# Fitting a nanobody to a Streptomyces secreted protein

Charged side chains are comfortable in water, and a binder that covers them must offer something in return. This site on a Streptomyces secreted protein/lipoprotein mixes glutamates, lysine and arginine with aromatic rings and prolines, so a nanobody has to satisfy polar and greasy surfaces side by side.

Target sequence: MATAEVLAAYRQYLAEVTKAYARASTEGTDIEKYSSGAALATVQSETKAMNKAGQVTTGKPGSTPEVTAISLDRTVPKATITDCMDVSRWTLVDGATRKEVGLPTERLTRYVDVISVEKWRKQWIVIEEKPQERTC

Starting nanobody: QVQLVESGGGLVQAGGSLRLSCAASGSTDNIRIMGWYRQAPGKQREVVATSTSDGSTNYADSVKGRFTISRDNDKNTVDLQMNNLKPEDTADYYCRALGVLSPMLKYEYWGQGTQVTVSS

This is the structural model for those sequences.
Amino acid sequence: MATAEVLAAYRQYLAEVTKAYARASTEGTDIEKYSSGAALATVQSETKAMNKAGQVTTGKPGSTPEVTAISLDRTVPKATITDCMDVSRWTLVDGATRKEVGLPTERLTRYVDVISVEKWRKQWIVIEEKPQERTC
Amino acid sequence: QVQLVESGGGLVQAGGSLRLSCAASGSTDNIRIMGWYRQAPGKQREVVATSTSDGSTNYADSVKGRFTISRDNDKNTVDLQMNNLKPEDTADYYCRALGVLSPMLKYEYWGQGTQVTVSS
Repeated sequence: MATAEVLAAYRQYLAEVTKAYARASTEGTDIEKYSSGAALATVQSETKAMNKAGQVTTGKPGSTPEVTAISLDRTVPKATITDCMDVSRWTLVDGATRKEVGLPTERLTRYVDVISVEKWRKQWIVIEEKPQERTC
Repeated sequence: QVQLVESGGGLVQAGGSLRLSCAASGSTDNIRIMGWYRQAPGKQREVVATSTSDGSTNYADSVKGRFTISRDNDKNTVDLQMNNLKPEDTADYYCRALGVLSPMLKYEYWGQGTQVTVSS
């Protein structure tokens, strides 16, 4: 079923993002299998910056995704995922000492995110994330 | 770091108009959403209008047709034109900005607020 395939691909994308951030590198991950466009570019840029700073993440994001739109009758099928993200347990640490790096008080730890996905060949991939004003 | 400064609040008669302005300064490159919120005495803060950097806007039902949000991405300002004001629009109005760097790093910034009082 297309919605189940979309959600499965999104969960794999989050898993690969988590791996990439935990090592401050996309090398050795499948992130490019599950993302492209702005979503991939952001992960590549941020992991490069984290690597330069000697910082990695620990923990993982909480995720409650739902497919809220799907259009299969296009040359490139598209879908929209709405997710209640909780990043309160996804934190930054020094790569060598593993001590927590303080994050600004302005950081949002719980937010609604809208994710754009497209089906390229036989694989659903994440193209873009857009945070929303709605709370969850 | 981002600082938000509101202006344009005041006292106005019912049916009148006010224009609020909010200017963002500092590290503004990653601001994706700017908007106006309000809090009336004894009530929770509520969204009034928002503007996304791609030009999308959203309005609370109670202000549709009366309020217009406009945003200047080059100057990092967001204005709220409030027409046909009613006593129930009386509140402290706050500017909010949402910055997005990555899936892990999203930030919100608030201004200090500006008071709008609509007399009958």

Every structure and effect here comes from computational modelling, not measurement. Residues are numbered sequentially along each chain, without an antibody numbering scheme. Each design is compared with the best so far, called the working design.

## CDR3 beside the target's helices

First, Met104Ile in the binder's CDR3 loop: predicted binding goes down. Methionine lies against target Tyr21, Thr57, Trp90, Thr91, Leu92 and Arg107. Isoleucine keeps the backbone hydrogen bond to Arg107 but loses the packing against Thr57, Leu92 and Arg107. Its shorter, branched side chain probably cannot reach as far.

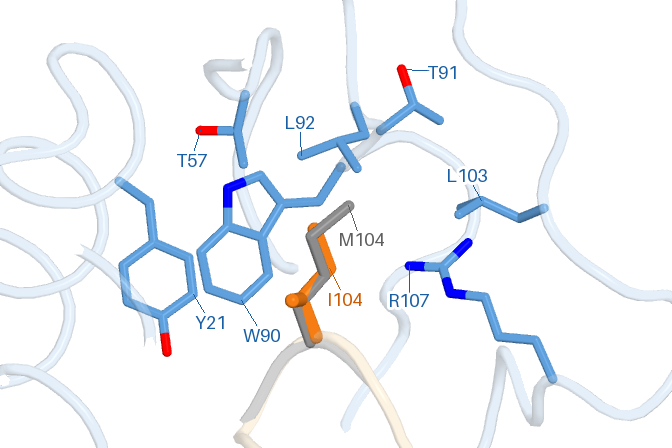
Met104Ile, with the old side chain gray, the new one orange and target residues, including Tyr21, Thr57 and Trp90, blue. Each close-up shows one of several predicted models, with close polar atoms joined by dashes; the text counts only contacts that most of the models share.

Once Leu101Gln is made, the binder is predicted to grip more tightly. Leucine only grazes target Thr42 and Glu46, whereas glutamine rests against Glu46 and hydrogen bonds to it. An amide likely suits this acidic neighbor better than a hydrocarbon does. The mutation enters the working design.

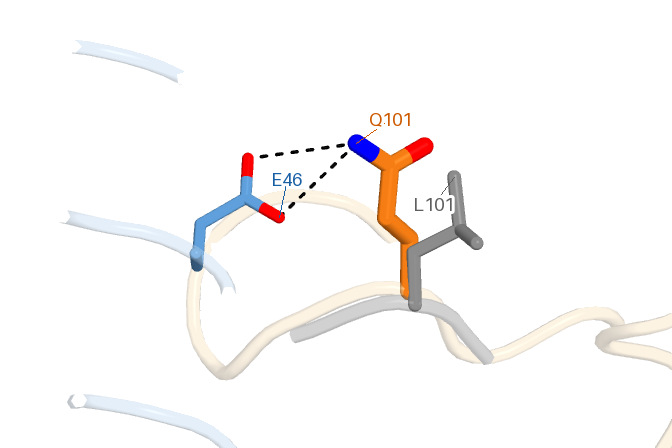
Leu101Gln beside target Glu46.

For Met104Pro, the computed change in binding is a large decrease. Methionine's contacts with target Tyr21, Thr57, Trp90 and Thr91 give way to a structure too uncertain to interpret. Proline is short, restricts the backbone and lacks an amide hydrogen, any of which could unsettle the loop.

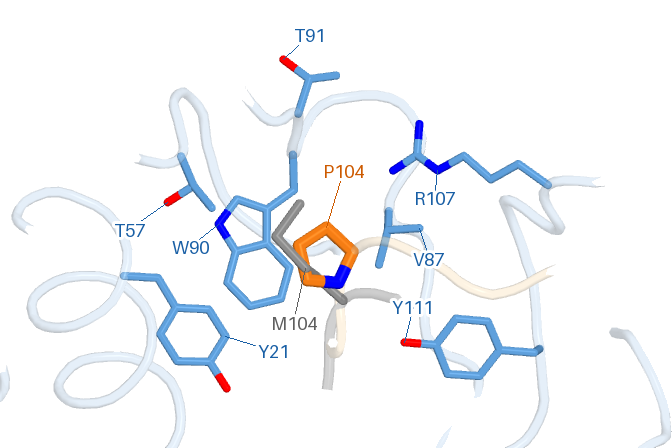
Met104Pro with target Tyr21, Trp90, Thr91 and Arg107.

## The flanks of CDR3

With Leu98Phe, predicted binding falls. Leucine sits against target Pro131, and phenylalanine keeps that contact while adding Leu108. The contacts alone do not explain the loss, though the larger ring may fit awkwardly.

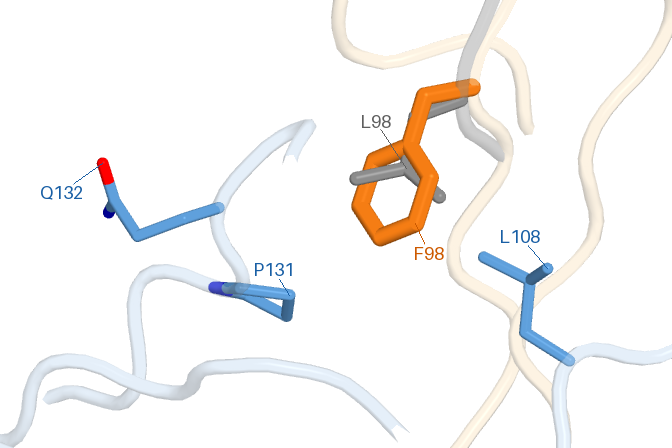
Leu98Phe near target Leu108, Pro131 and Gln132.

After Arg96Ser, the binder is expected to hold the target more loosely. Arginine only brushes target Leu108 and Glu133, and serine makes no consistent contact. Arginine may contribute through longer-range attraction to the acidic target, or by supporting its own loop.

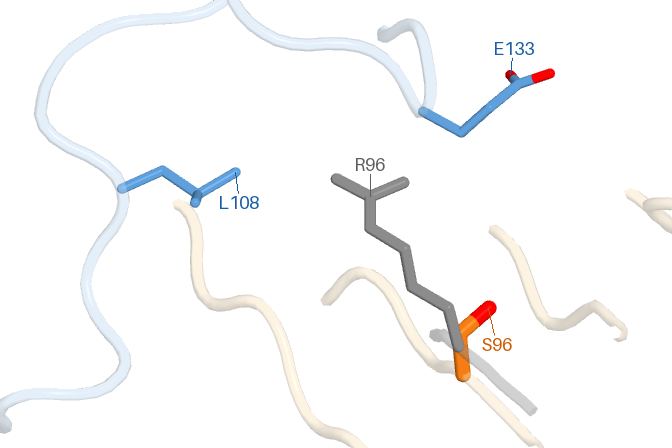
Arg96Ser with target Leu108 and Glu133.

The modelled effect of Tyr107His is a large decrease in binding. Both rings lie against target Pro104, Glu106 and Arg107, so no lost partner accounts for it. Perhaps the smaller, more polar histidine covers this loop less effectively.

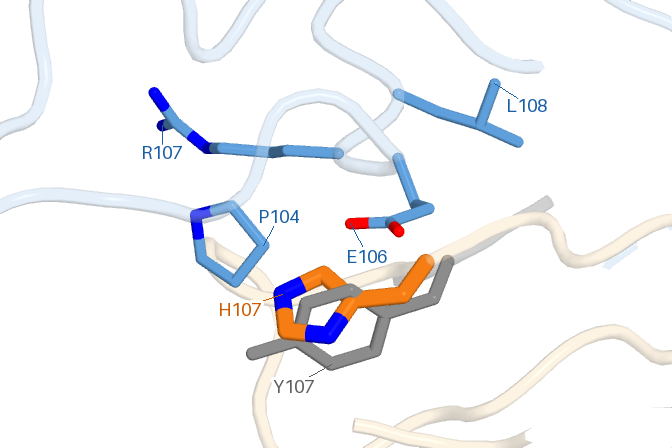
Tyr107His against target Pro104, Glu106 and Arg107.

With Tyr109Ser, predicted binding stays about where it was. Tyrosine leans on target Glu106, while serine finds no lasting partner, and nearby contacts shift: binder Leu105 takes over target Pro104 and Arg107 from binder Tyr107. The ring at 109 appears dispensable, but the working design keeps it.

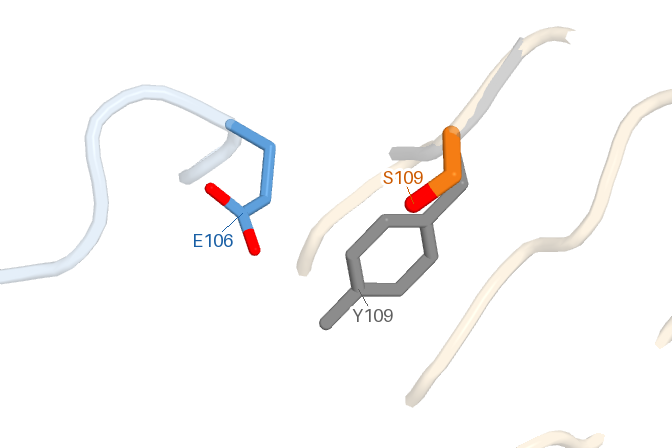
Tyr109Ser beside target Glu106.

Once Leu98Arg is made, the predicted grip is far looser. Leucine's contact with target Pro131 is nonpolar, and the arginine design cannot be placed reliably. Together with the phenylalanine result, this suggests a spot suited to a modest hydrophobic side chain, with little tolerance for bulk or charge.

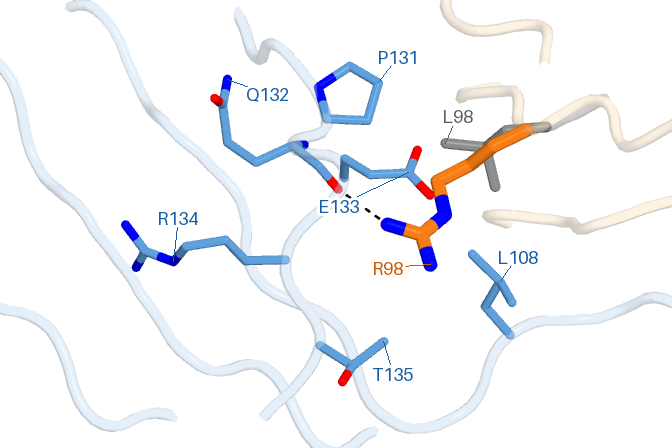
Leu98Arg near target Leu108, Pro131, Glu133 and Arg134.

For Lys106Ser, the computed change is a decrease in binding. Lysine lies along target Tyr111 and forms salt bridges with Asp113 and Glu129. Serine retains the backbone hydrogen bond to target Leu108 and packs there, but loses those side-chain interactions. The missing charge pairing is a likely cause.

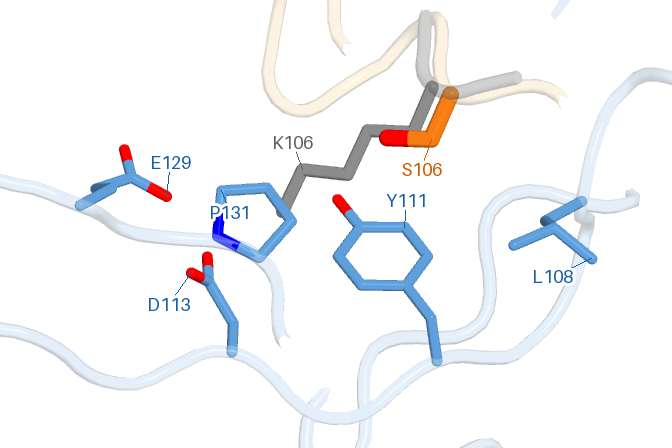
Lys106Ser with target Leu108, Tyr111, Asp113 and Glu129.

## CDR1, CDR2 and the target's C-terminal stretch

With Arg32Tyr in CDR1, predicted binding goes up. Arginine touches target Pro131, while tyrosine spans both Lys130 and Pro131. A flat ring can cover proline and the hydrocarbon part of lysine without bringing two positive charges together, which may explain the gain. Tyr32 joins Gln101 in the working design.

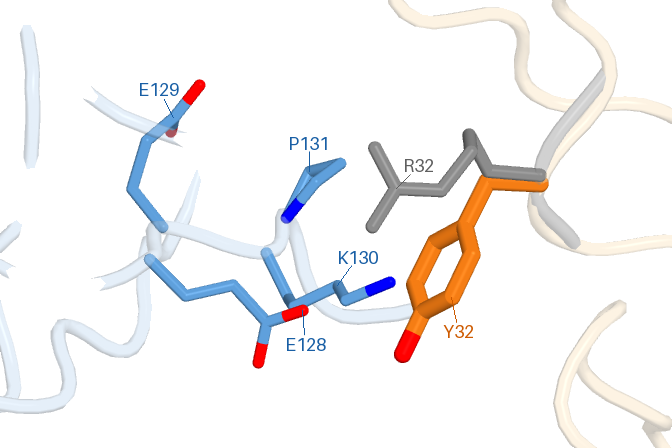
Arg32Tyr beside target Lys130 and Pro131.

After Asn58Pro in CDR2, the binder is expected to hold on less tightly. Asparagine makes only glancing contact with target Glu133, and proline has no stable contact. So small a difference explains little, and the cost may lie in the binder's own backbone.

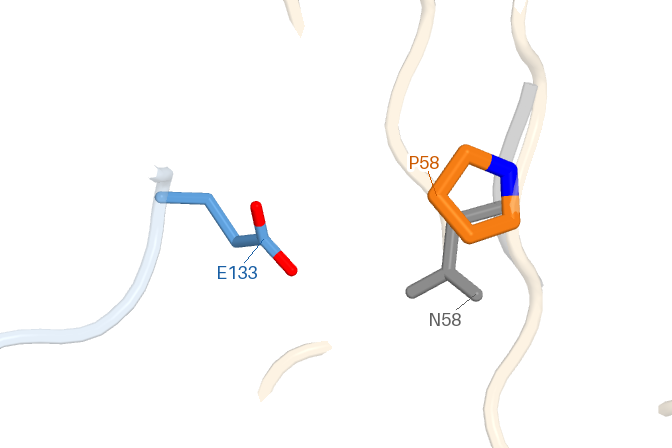
Asn58Pro with target Glu133.

## The CDR3 tip and the helical face

The modelled effect of Pro103Asn is an increase in binding. Proline touches target Val17 and makes a backbone hydrogen bond to Tyr111. Asparagine preserves both, adds hydrogen bonds to target Tyr13 and Tyr21, and nestles against Tyr21 and Trp90. Its amide seems well matched to an aromatic pocket bearing hydroxyl groups. The mutation is carried forward.

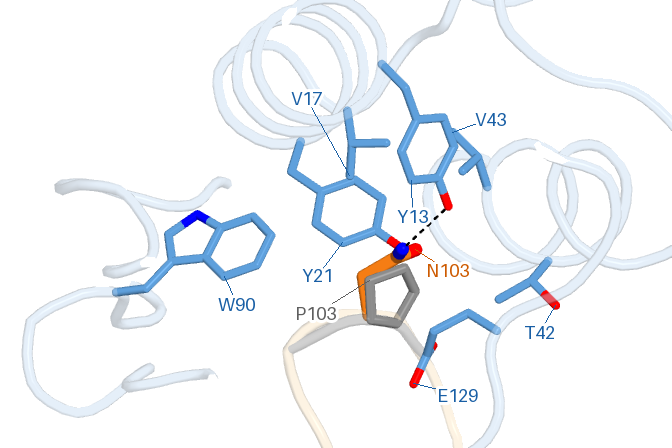
Pro103Asn among target Tyr13, Val17, Tyr21 and Trp90.

With Gln101Glu, predicted binding drops. Glutamine hydrogen bonds to target Glu46, but glutamate scarcely reaches it, and binder Asn103 loses its contacts with target Tyr13 and Val17. The two side chains are nearly the same shape, which points to the lost hydrogen bond donor and repulsion between acids.

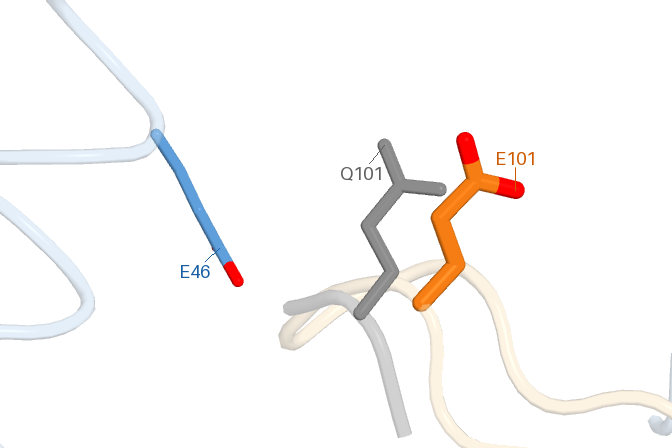
Gln101Glu beside target Glu46.

## Around target Pro131 and Glu133

Once Tyr32Arg restores the starting residue, the binder is predicted to grip more loosely than the working design. Tyrosine's packing against target Lys130 and Pro131 disappears, arginine finds no regular partner, and binder Ile33 loses touch with target Glu133. The preference for tyrosine therefore holds with Asn103 present too.

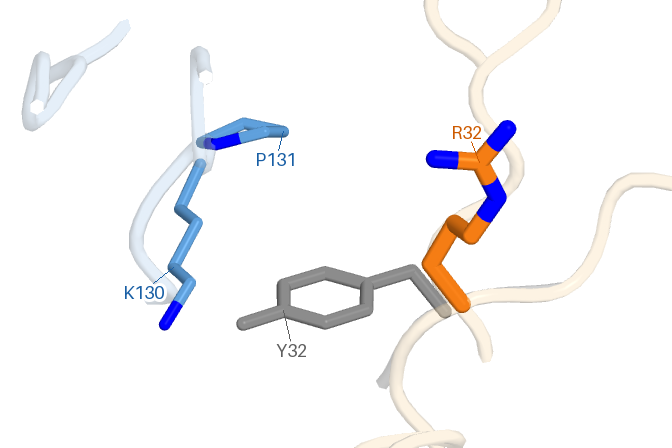
Tyr32Arg with target Lys130 and Pro131.

For Glu108Trp in CDR3, the computed change in binding is a decrease. Both residues pair backbones with target Glu106 and touch target Leu108. Tryptophan also reaches target Glu133, but binder Ile33 loses target Gln132, and binder Lys106 loses its packing against target Leu108. The bulky ring may gain its contact at its neighbors' expense.

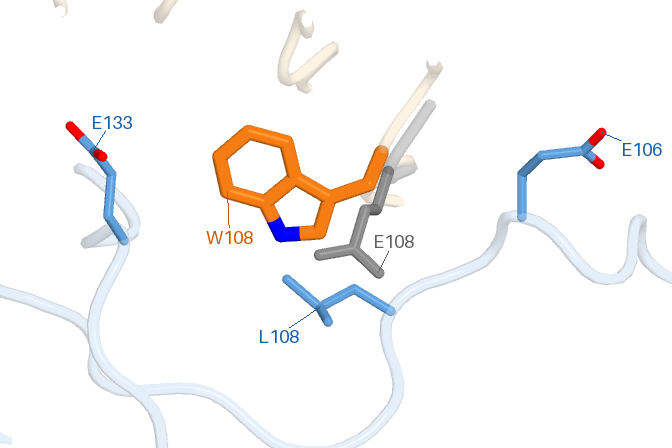
Glu108Trp near target Glu106, Leu108 and Glu133.

## The whole interface

The best design is Arg32Tyr/Leu101Gln/Pro103Asn. It is predicted to bind far better than the starting nanobody, and its interface is modelled with confidence.

Final sequence: QVQLVESGGGLVQAGGSLRLSCAASGSTDNIYIMGWYRQAPGKQREVVATSTSDGSTNYADSVKGRFTISRDNDKNTVDLQMNNLKPEDTADYYCRALGVQSNMLKYEYWGQGTQVTVSS

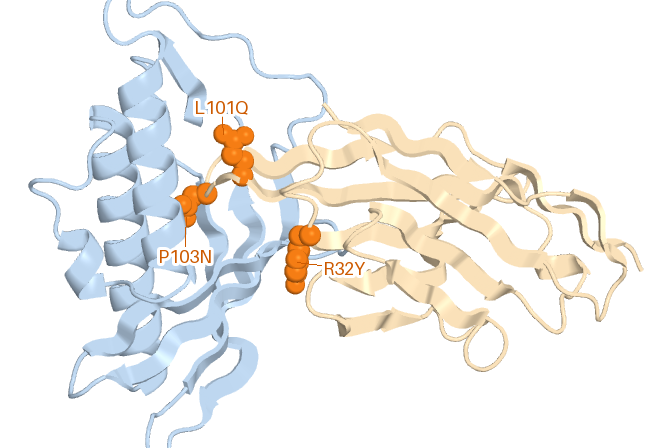
The final complex, with the target pale blue, the binder pale orange and the Arg32Tyr/Leu101Gln/Pro103Asn side chains as orange spheres.

The predictions favor a binder whose CDR3 carries most of the interface. At the tip, they prefer neutral amides: Gln101 for target Glu46, and Asn103 for target Tyr13 and Tyr21. Next comes a long, flexible Met104 reaching across target Trp90 and its neighbors. Binder Lys106 supplies a positive charge for target Glu129, and binder Tyr107 covers the target loop around Pro104. Target Pro131 is best served by a medium-sized aliphatic residue at binder position 98 and an aromatic ring at 32.

On the binder, the predictions argue against an acid at 101, isoleucine or proline at 104, extra bulk or positive charge at 98, serine at 106, histidine at 107 and tryptophan at 108. They also favor keeping Arg96 and Asn58 despite their faint contacts, while position 109 tolerates a small side chain. Across this site, matching the chemistry of each target neighbor appears to matter more than simply touching more of them.